# Designing a minibinder for a Kribbella isochorismatase family protein

A proline stands among glycines at one side of this site, with a glutamate and a histidine just beyond it and a helical stretch of leucines and alanines alongside. The target is an isochorismatase family protein from Kribbella, possibly a single domain of it, and the binder has 72 residues in three helices.

Target sequence: MQSVQALLIIDLQLGSLAAVPESERLLERVGELLAKARAAGVLIVHVQNDGAPGTADAPGGPGWELHFGVEPGESIIRKLRDDSFAGTPLAKLLAAHDVQAVAICGLMSEMCVSATARTALARGLRVVLPHDAHSTTGIPATAVTPAISAETVSRVAEWALGDELELVEHAGELSFSN

Starting binder: MLTIKQFLNLMKLVIENAKRNGGSADELMRKLDYLEERVEGKDPDDLTDEELEQMEELEEQVMEVYDELKNQ

Backbone model:
Amino acid sequence: MQSVQALLIIDLQLGSLAAVPESERLLERVGELLAKARAAGVLIVHVQNDGAPGTADAPGGPGWELHFGVEPGESIIRKLRDDSFAGTPLAKLLAAHDVQAVAICGLMSEMCVSATARTALARGLRVVLPHDAHSTTGIPATAVTPAISAETVSRVAEWALGDELELVEHAGELSFSN
Amino acid sequence: MLTIKQFLNLMKLVIENAKRNGGSADELMRKLDYLEERVEGKDPDDLTDEELEQMEELEEQVMEVYDELKNQ
């Protein structure tokens, strides 16, 4: 099993989930990660995106709300950009807990998940990404381009993060410890 | 504005969230009203048979969850 010191759950909000095909499997996998992280007592960070007015994840609407309830001792980090580190206390929070290895999961594979993972890697963190714990919407066809499935977009996103990423096939392979 | 598909998906998630995380019955209804005010194409004549069936199923679930929250 891969062992990490923190779980980052990216943008697992009702408005974002509503756009994701077959989100039930994603939620099962992240729910398993969350339960493991809680049992191990490691840092858990719920990243919550403040969408622009009129978007599905705009503050004030029900789509902005997190899917999983936040328990005492867990952290919420609100962000305005794809990269969860940008303009947030995330780096300081991880350093305060002596975190050197993180698991990242959530939405969207090619957007906030990718941006956050890339910055975490650039900051010298070990990043473990469970293949079955991130997803996206897919890309619709245009007159000149084919539709691209959510599964394919997610796979390209994780491949593009490069050799430094620790990709694990299943969320169940992760273990958490301080 | 939400499409009908987006509305039905989000309605489902709001209901499920209320079951899982609780809250008041009034809060549930305010969230659903918020979504209803922001959806296009609510006319039954504009819904597919599948969408209409899903809408009816979700409305039944709303009533069940509302009653559960009211009785807590």

Nothing here is measured: the structures are predictions, and every binding outcome is inferred from them. Each trial mutates the baseline, the best binder so far, and its mutations are dropped unless it becomes the new baseline. Residues belong to the binder unless marked as the target's.

## Helices 1 and 2 across the site

Trial 1. L10 rests against target L14, G15 and A18, and R20 hydrogen-bonds to target H67, including its backbone. Assume L10V and R20H are introduced. Is binding predicted to drop?

Result: Yes, sharply. No reliable complex emerges. Both replacements are shorter and may fall short of their partners, though either could be responsible.

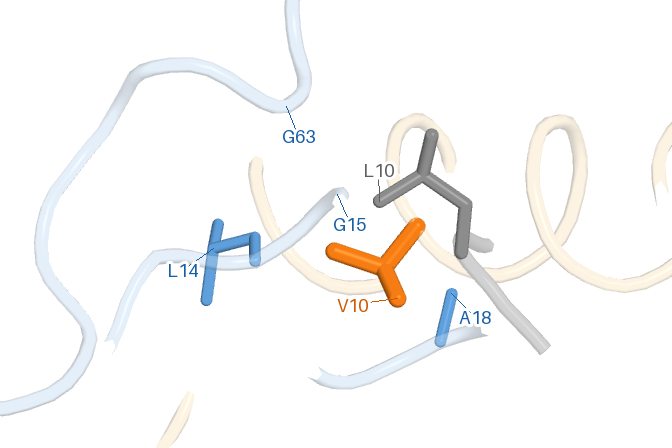
L10V beside target L14, G15 and A18, with the old side chain gray, the new one orange and target residues blue. In every panel, a dashed line is a polar contact in that particular model; some don't hold up in repeat predictions, and the text doesn't count them.

Trial 2. L13 nestles against target L14, L17 and A18, while Y34 covers target G61 and P62. Do L13F and Y34R give the target a stronger predicted partner than the baseline?

Result: No, a far weaker one, with no dependable placement. Phenylalanine may crowd the leucine patch, and arginine may replace a ring against proline poorly.

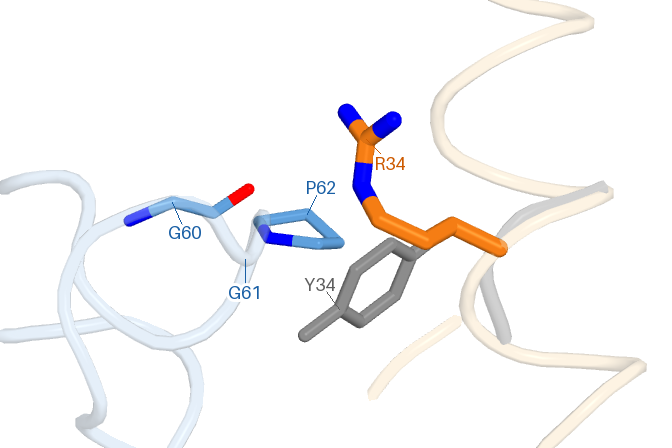
Y34R, laid onto the earlier pose, near target G60, G61 and P62.

Trial 3. Besides the L13 and Y34 contacts, K12 forms a salt bridge with target E24, and N21 grazes target H67 and G69. True or false: K12N, L13Q, N21T and Y34T together change predicted binding very little?

Result: False; it deteriorates greatly, and the pose is uncertain. Losing a positive charge and making two packing residues polar could each contribute.

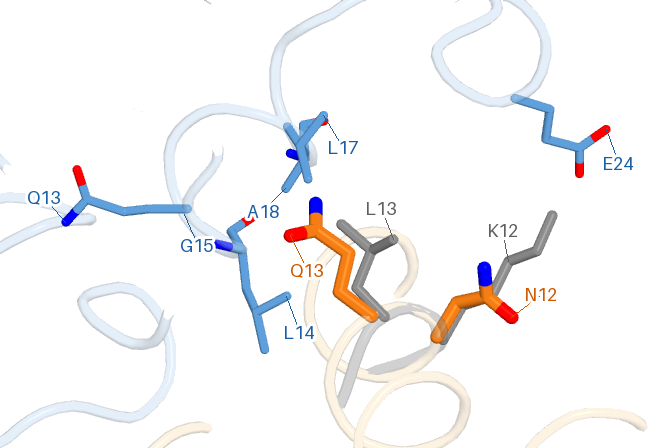
L13Q and K12N, laid onto the earlier pose, near target L14, L17, A18 and E24.

Trial 4. N9 touches target A18 and hydrogen-bonds to its backbone; N17 touches target L14 and hydrogen-bonds to target E65. Is the N9K, N17K variant predicted to bind better, worse or the same?

Result: Far better, and it becomes the baseline. K9 still touches target A18 and now hydrogen-bonds to target S23 and the V20 backbone. K17 forms a salt bridge with target E65 and bonds to the L66 backbone. Lysine's reach and charge probably help, but the two mutations' shares are unknown.

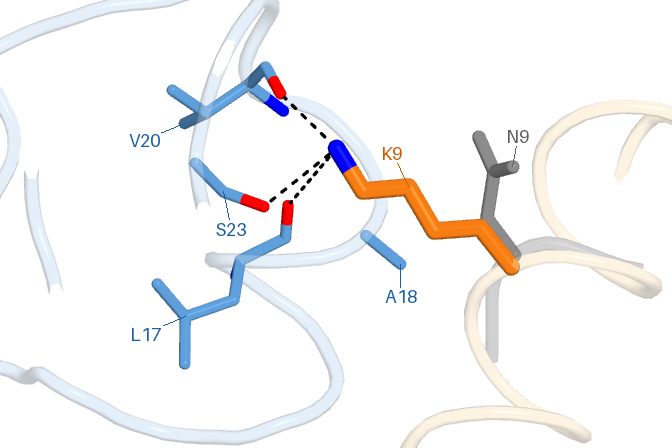
N9K among target L17, A18, V20 and S23.

## The rim around target P62

Trial 5. E53 and M63, in helix 3, make no lasting target contact. Does the E53A, M63E variant gain or lose predicted affinity?

Result: It loses affinity. E63 only brushes target P62. L2 and Q6 gain contacts with target alanines, but L10 leaves target G15 and A18, and K17 loses its salt bridge. A new negative charge on the side facing target E65 may be unwelcome.

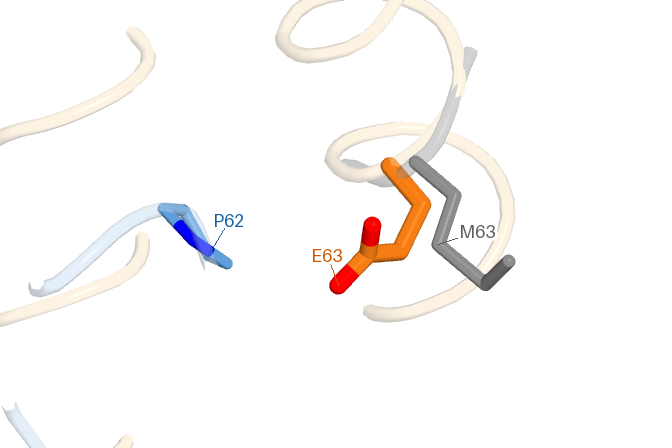
M63E near target P62, with the old binder laid onto the new pose.

Trial 6. L35 leans on target P62, while K5, K19 and D43 have no steady target partner. Assume K5P, K19M, L35I and D43T are introduced. Is binding predicted to drop?

Result: No, it is predicted to rise, and all four carry forward. I35 keeps the proline contact, the other three stay clear of the target, and L10 loses target G15, A18 and G63. The contacts do not explain the gain.

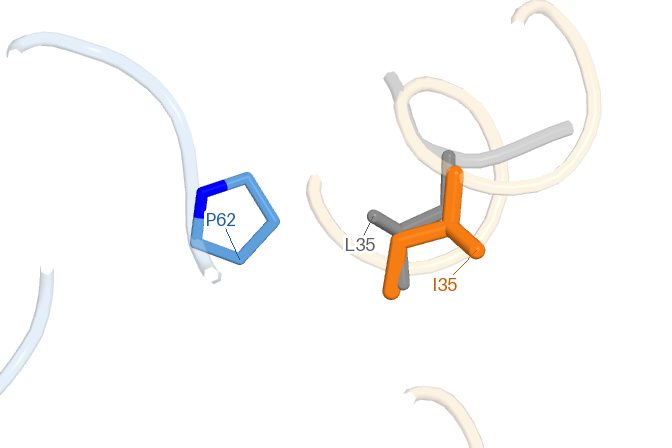
L35I beside target P62.

Trial 7. Neither S24, in a loop, nor Y66, in helix 3, steadily touches the target. Do S24D and Y66H make a stronger predicted partner?

Result: No, a weaker one. H66 meets target P62 and E65, and Q6, K9 and M63 add contacts. However, K12 and K31 lose their salt bridges to target E24 and E65, and K31 leaves target P62. The binder may have shifted unfavorably.

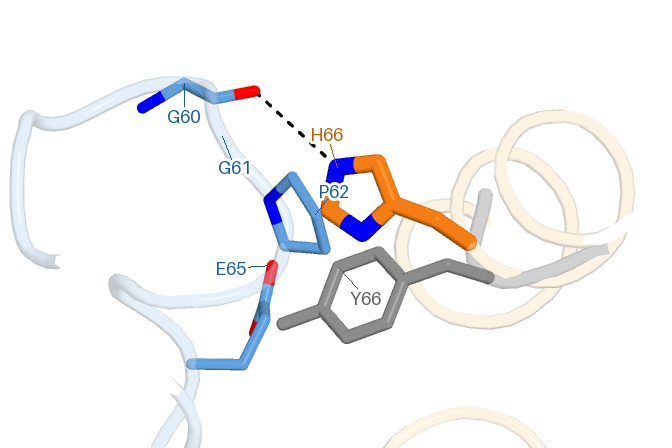
Y66H near target G61, P62 and E65, with the old binder laid onto the new pose.

Trial 8. E37 and R38, in helix 2, also lack steady target contacts. True or false: E37A and R38E change predicted binding very little?

Result: False; it deteriorates. Neither new residue engages the target. Q6, K9 and M63 gain contacts, while the K12 and K17 salt bridges and K31's contact with target P62 disappear. The effect seems indirect, perhaps arising from a more negative binder facing target glutamates.

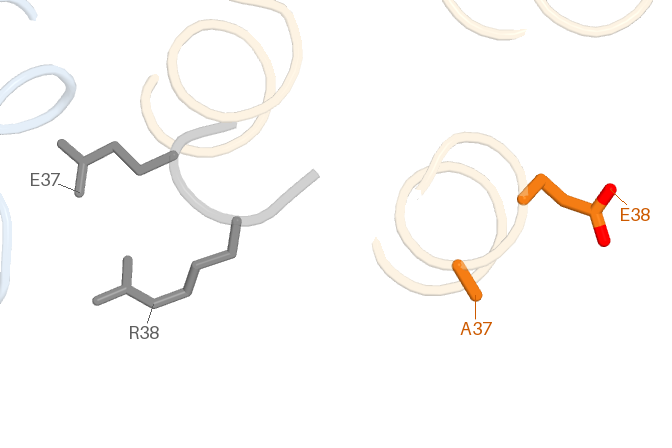
E37A and R38E, with the old binder laid onto the new pose and no target residue close enough to draw.

## Helix 1 and its helix 3 neighbors

Trial 9. Q6 skims target A18 and A19, and K17 bonds to target E65 and the L66 backbone. Is the Q6Y, K17W variant predicted to bind better, worse or the same?

Result: Better, making it the baseline. Y6 lies over both alanines and hydrogen-bonds to the target G15 backbone, while W17 spans target L14 and E65. L10, V14 and R20 gain contacts with target A18, P62 and H67, respectively, as K31 and Y34 in helix 2 lose some. Together, the rings may bury enough surface to outweigh the lost salt bridges to target E65.

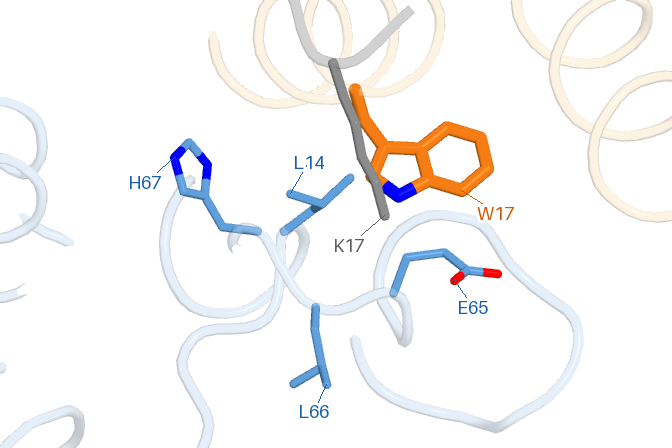
K17W among target L14, E65, L66 and H67.

Trial 10. Y6 holds those contacts, and K70 now hydrogen-bonds to the target G60 backbone. Does the Y6W, K70D variant gain or lose predicted affinity?

Result: It loses a great deal. W6 covers the alanines but makes no bond to target G15. D70 gives up the target G60 bond and sits near target E65, where like charges probably repel. Either could account for the loss.

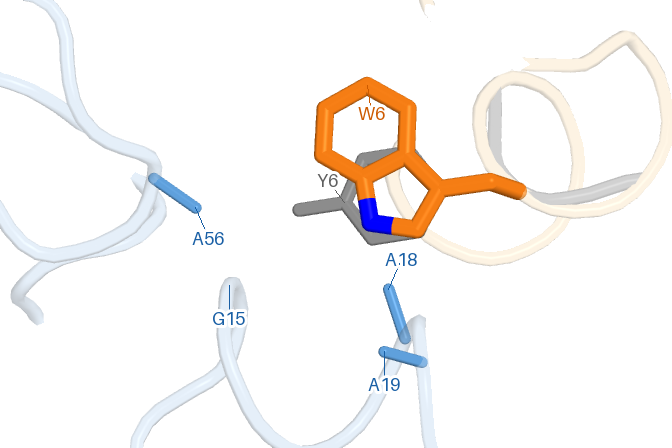
Y6W near target G15, A18, A19 and A56.

Trial 11. L13 touches target L14, L17 and A18, and R20 hydrogen-bonds to target H67. Assume L13V and R20Y are introduced. Is binding predicted to drop?

Result: Yes, steeply. V13 reaches only target L14, which L10 no longer touches, and Y20 rests on target H67 without hydrogen bonds. W17's added contacts with target L66 and H67 apparently cannot compensate.

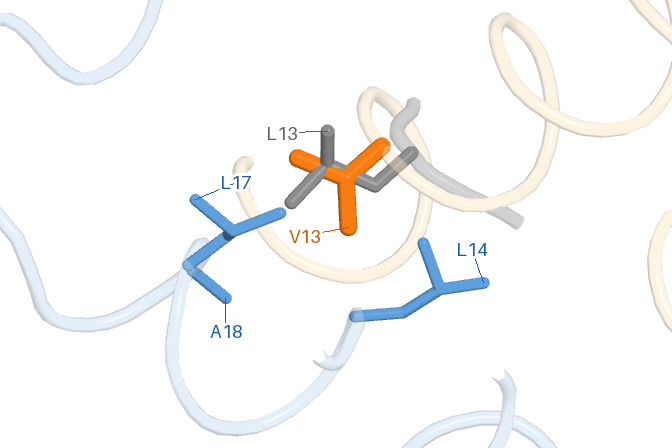
L13V beside target L14, L17 and A18.

Trial 12. Y6 bonds to target G15 and covers A18 and A19, while L10 contacts target L14 and A18. Do Y6F and L10N make a stronger predicted partner?

Result: No, a much weaker one, without a trustworthy pose. Phenylalanine lacks tyrosine's hydroxyl, and polar asparagine probably suits the nonpolar patch poorly.

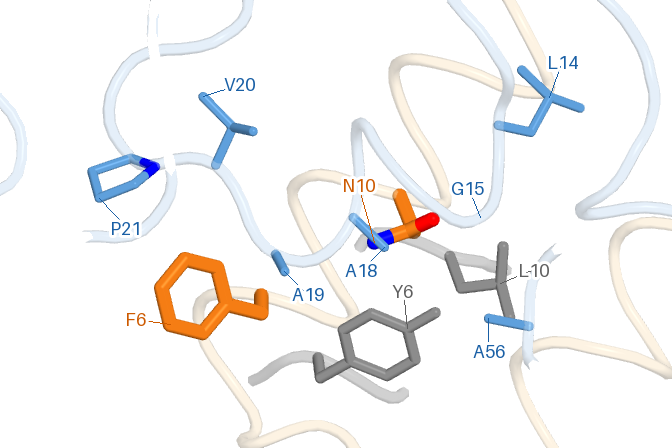
Y6F and L10N near target L14, G15, A18 and A19.

Trial 13. K9 touches target A18 and bonds to V20 and S23, and L13 fills the leucine patch. True or false: K9R and L13A change predicted binding very little?

Result: False; it deteriorates. R9 contacts target A18 and P21, trading lysine's hydrogen bonds for one to the A18 backbone. A13 touches only target L14 and, like valine, seems too short to cover the patch.

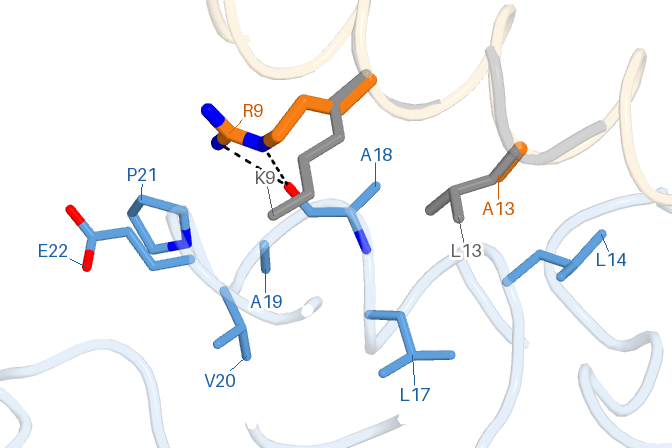
K9R and L13A near target L14, L17, A18, V20 and P21.

Trial 14. Y6 keeps its contacts, and V14 and M63 touch target P62. Y66 now lies against target G61, P62 and E65, hydrogen-bonding to the G61 backbone and E65. Is the Y6L, V14T, M63Y, Y66F variant predicted to bind better, worse or the same?

Result: Far worse. All four positions keep their packing partners, but the hydrogen bonds of both original tyrosines vanish. That suggests their hydroxyls matter, although neither is tested alone.

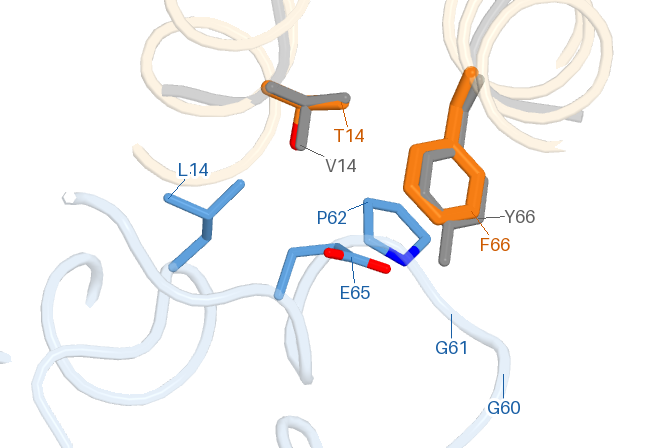
Y66F and V14T near target L14, G61, P62 and E65.

Trial 15. M1 has no steady contact, Y6 and L13 sit on the target's leucine and alanine stretch, and K70 bonds to target G60. Does the M1T, Y6H, L13W, K70S variant gain or lose predicted affinity?

Result: It loses heavily, and no convincing complex forms. Tryptophan may overfill the patch, while histidine and serine may be too short to keep the backbone bonds.

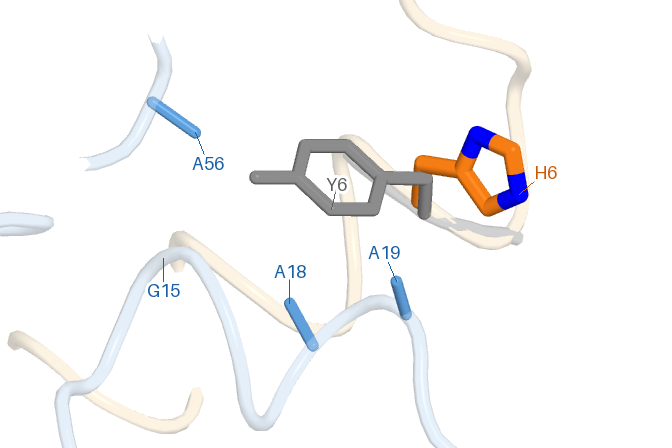
Y6H, laid onto the earlier pose, near target G15, A18 and A19.

## The whole interface

The best design comes from trial 9. It carries K5P, Q6Y, N9K, N17W (by way of lysine), K19M, L35I and D43T, and is predicted to bind far better than the start, with a confidently modelled interface.

Final binder: MLTIPYFLKLMKLVIEWAMRNGGSADELMRKLDYIEERVEGKTPDDLTDEELEQMEELEEQVMEVYDELKNQ

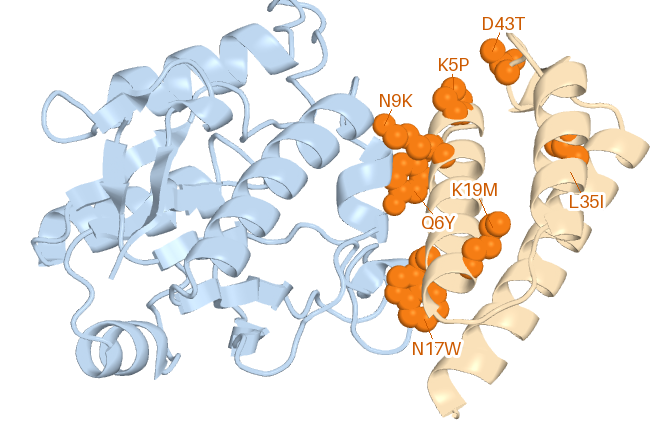
The final complex, with the target pale blue, the binder pale orange and side chains that differ from the start as orange spheres.

Because every trial combines mutations, preferences at single positions remain inferences. The predictions favor medium-sized nonpolar side chains on the target's L14, L17 and A18 patch, supplied by L10 and L13. Around it, they favor Y6 for covering target alanines while bonding to G15, K9 for reaching target V20 and S23, W17 for spanning target L14 and E65, and R20 for bonding to target H67. At the target's proline loop, they favor V14 and M63 against P62, with Y66 and K70 supplying hydrogen bonds.

The predictions disfavor smaller or polar residues at positions 10 and 13, aromatic bulk at 13, loss of the hydroxyls at 6 and 66, replacement of R20, and added negative charge near target E65.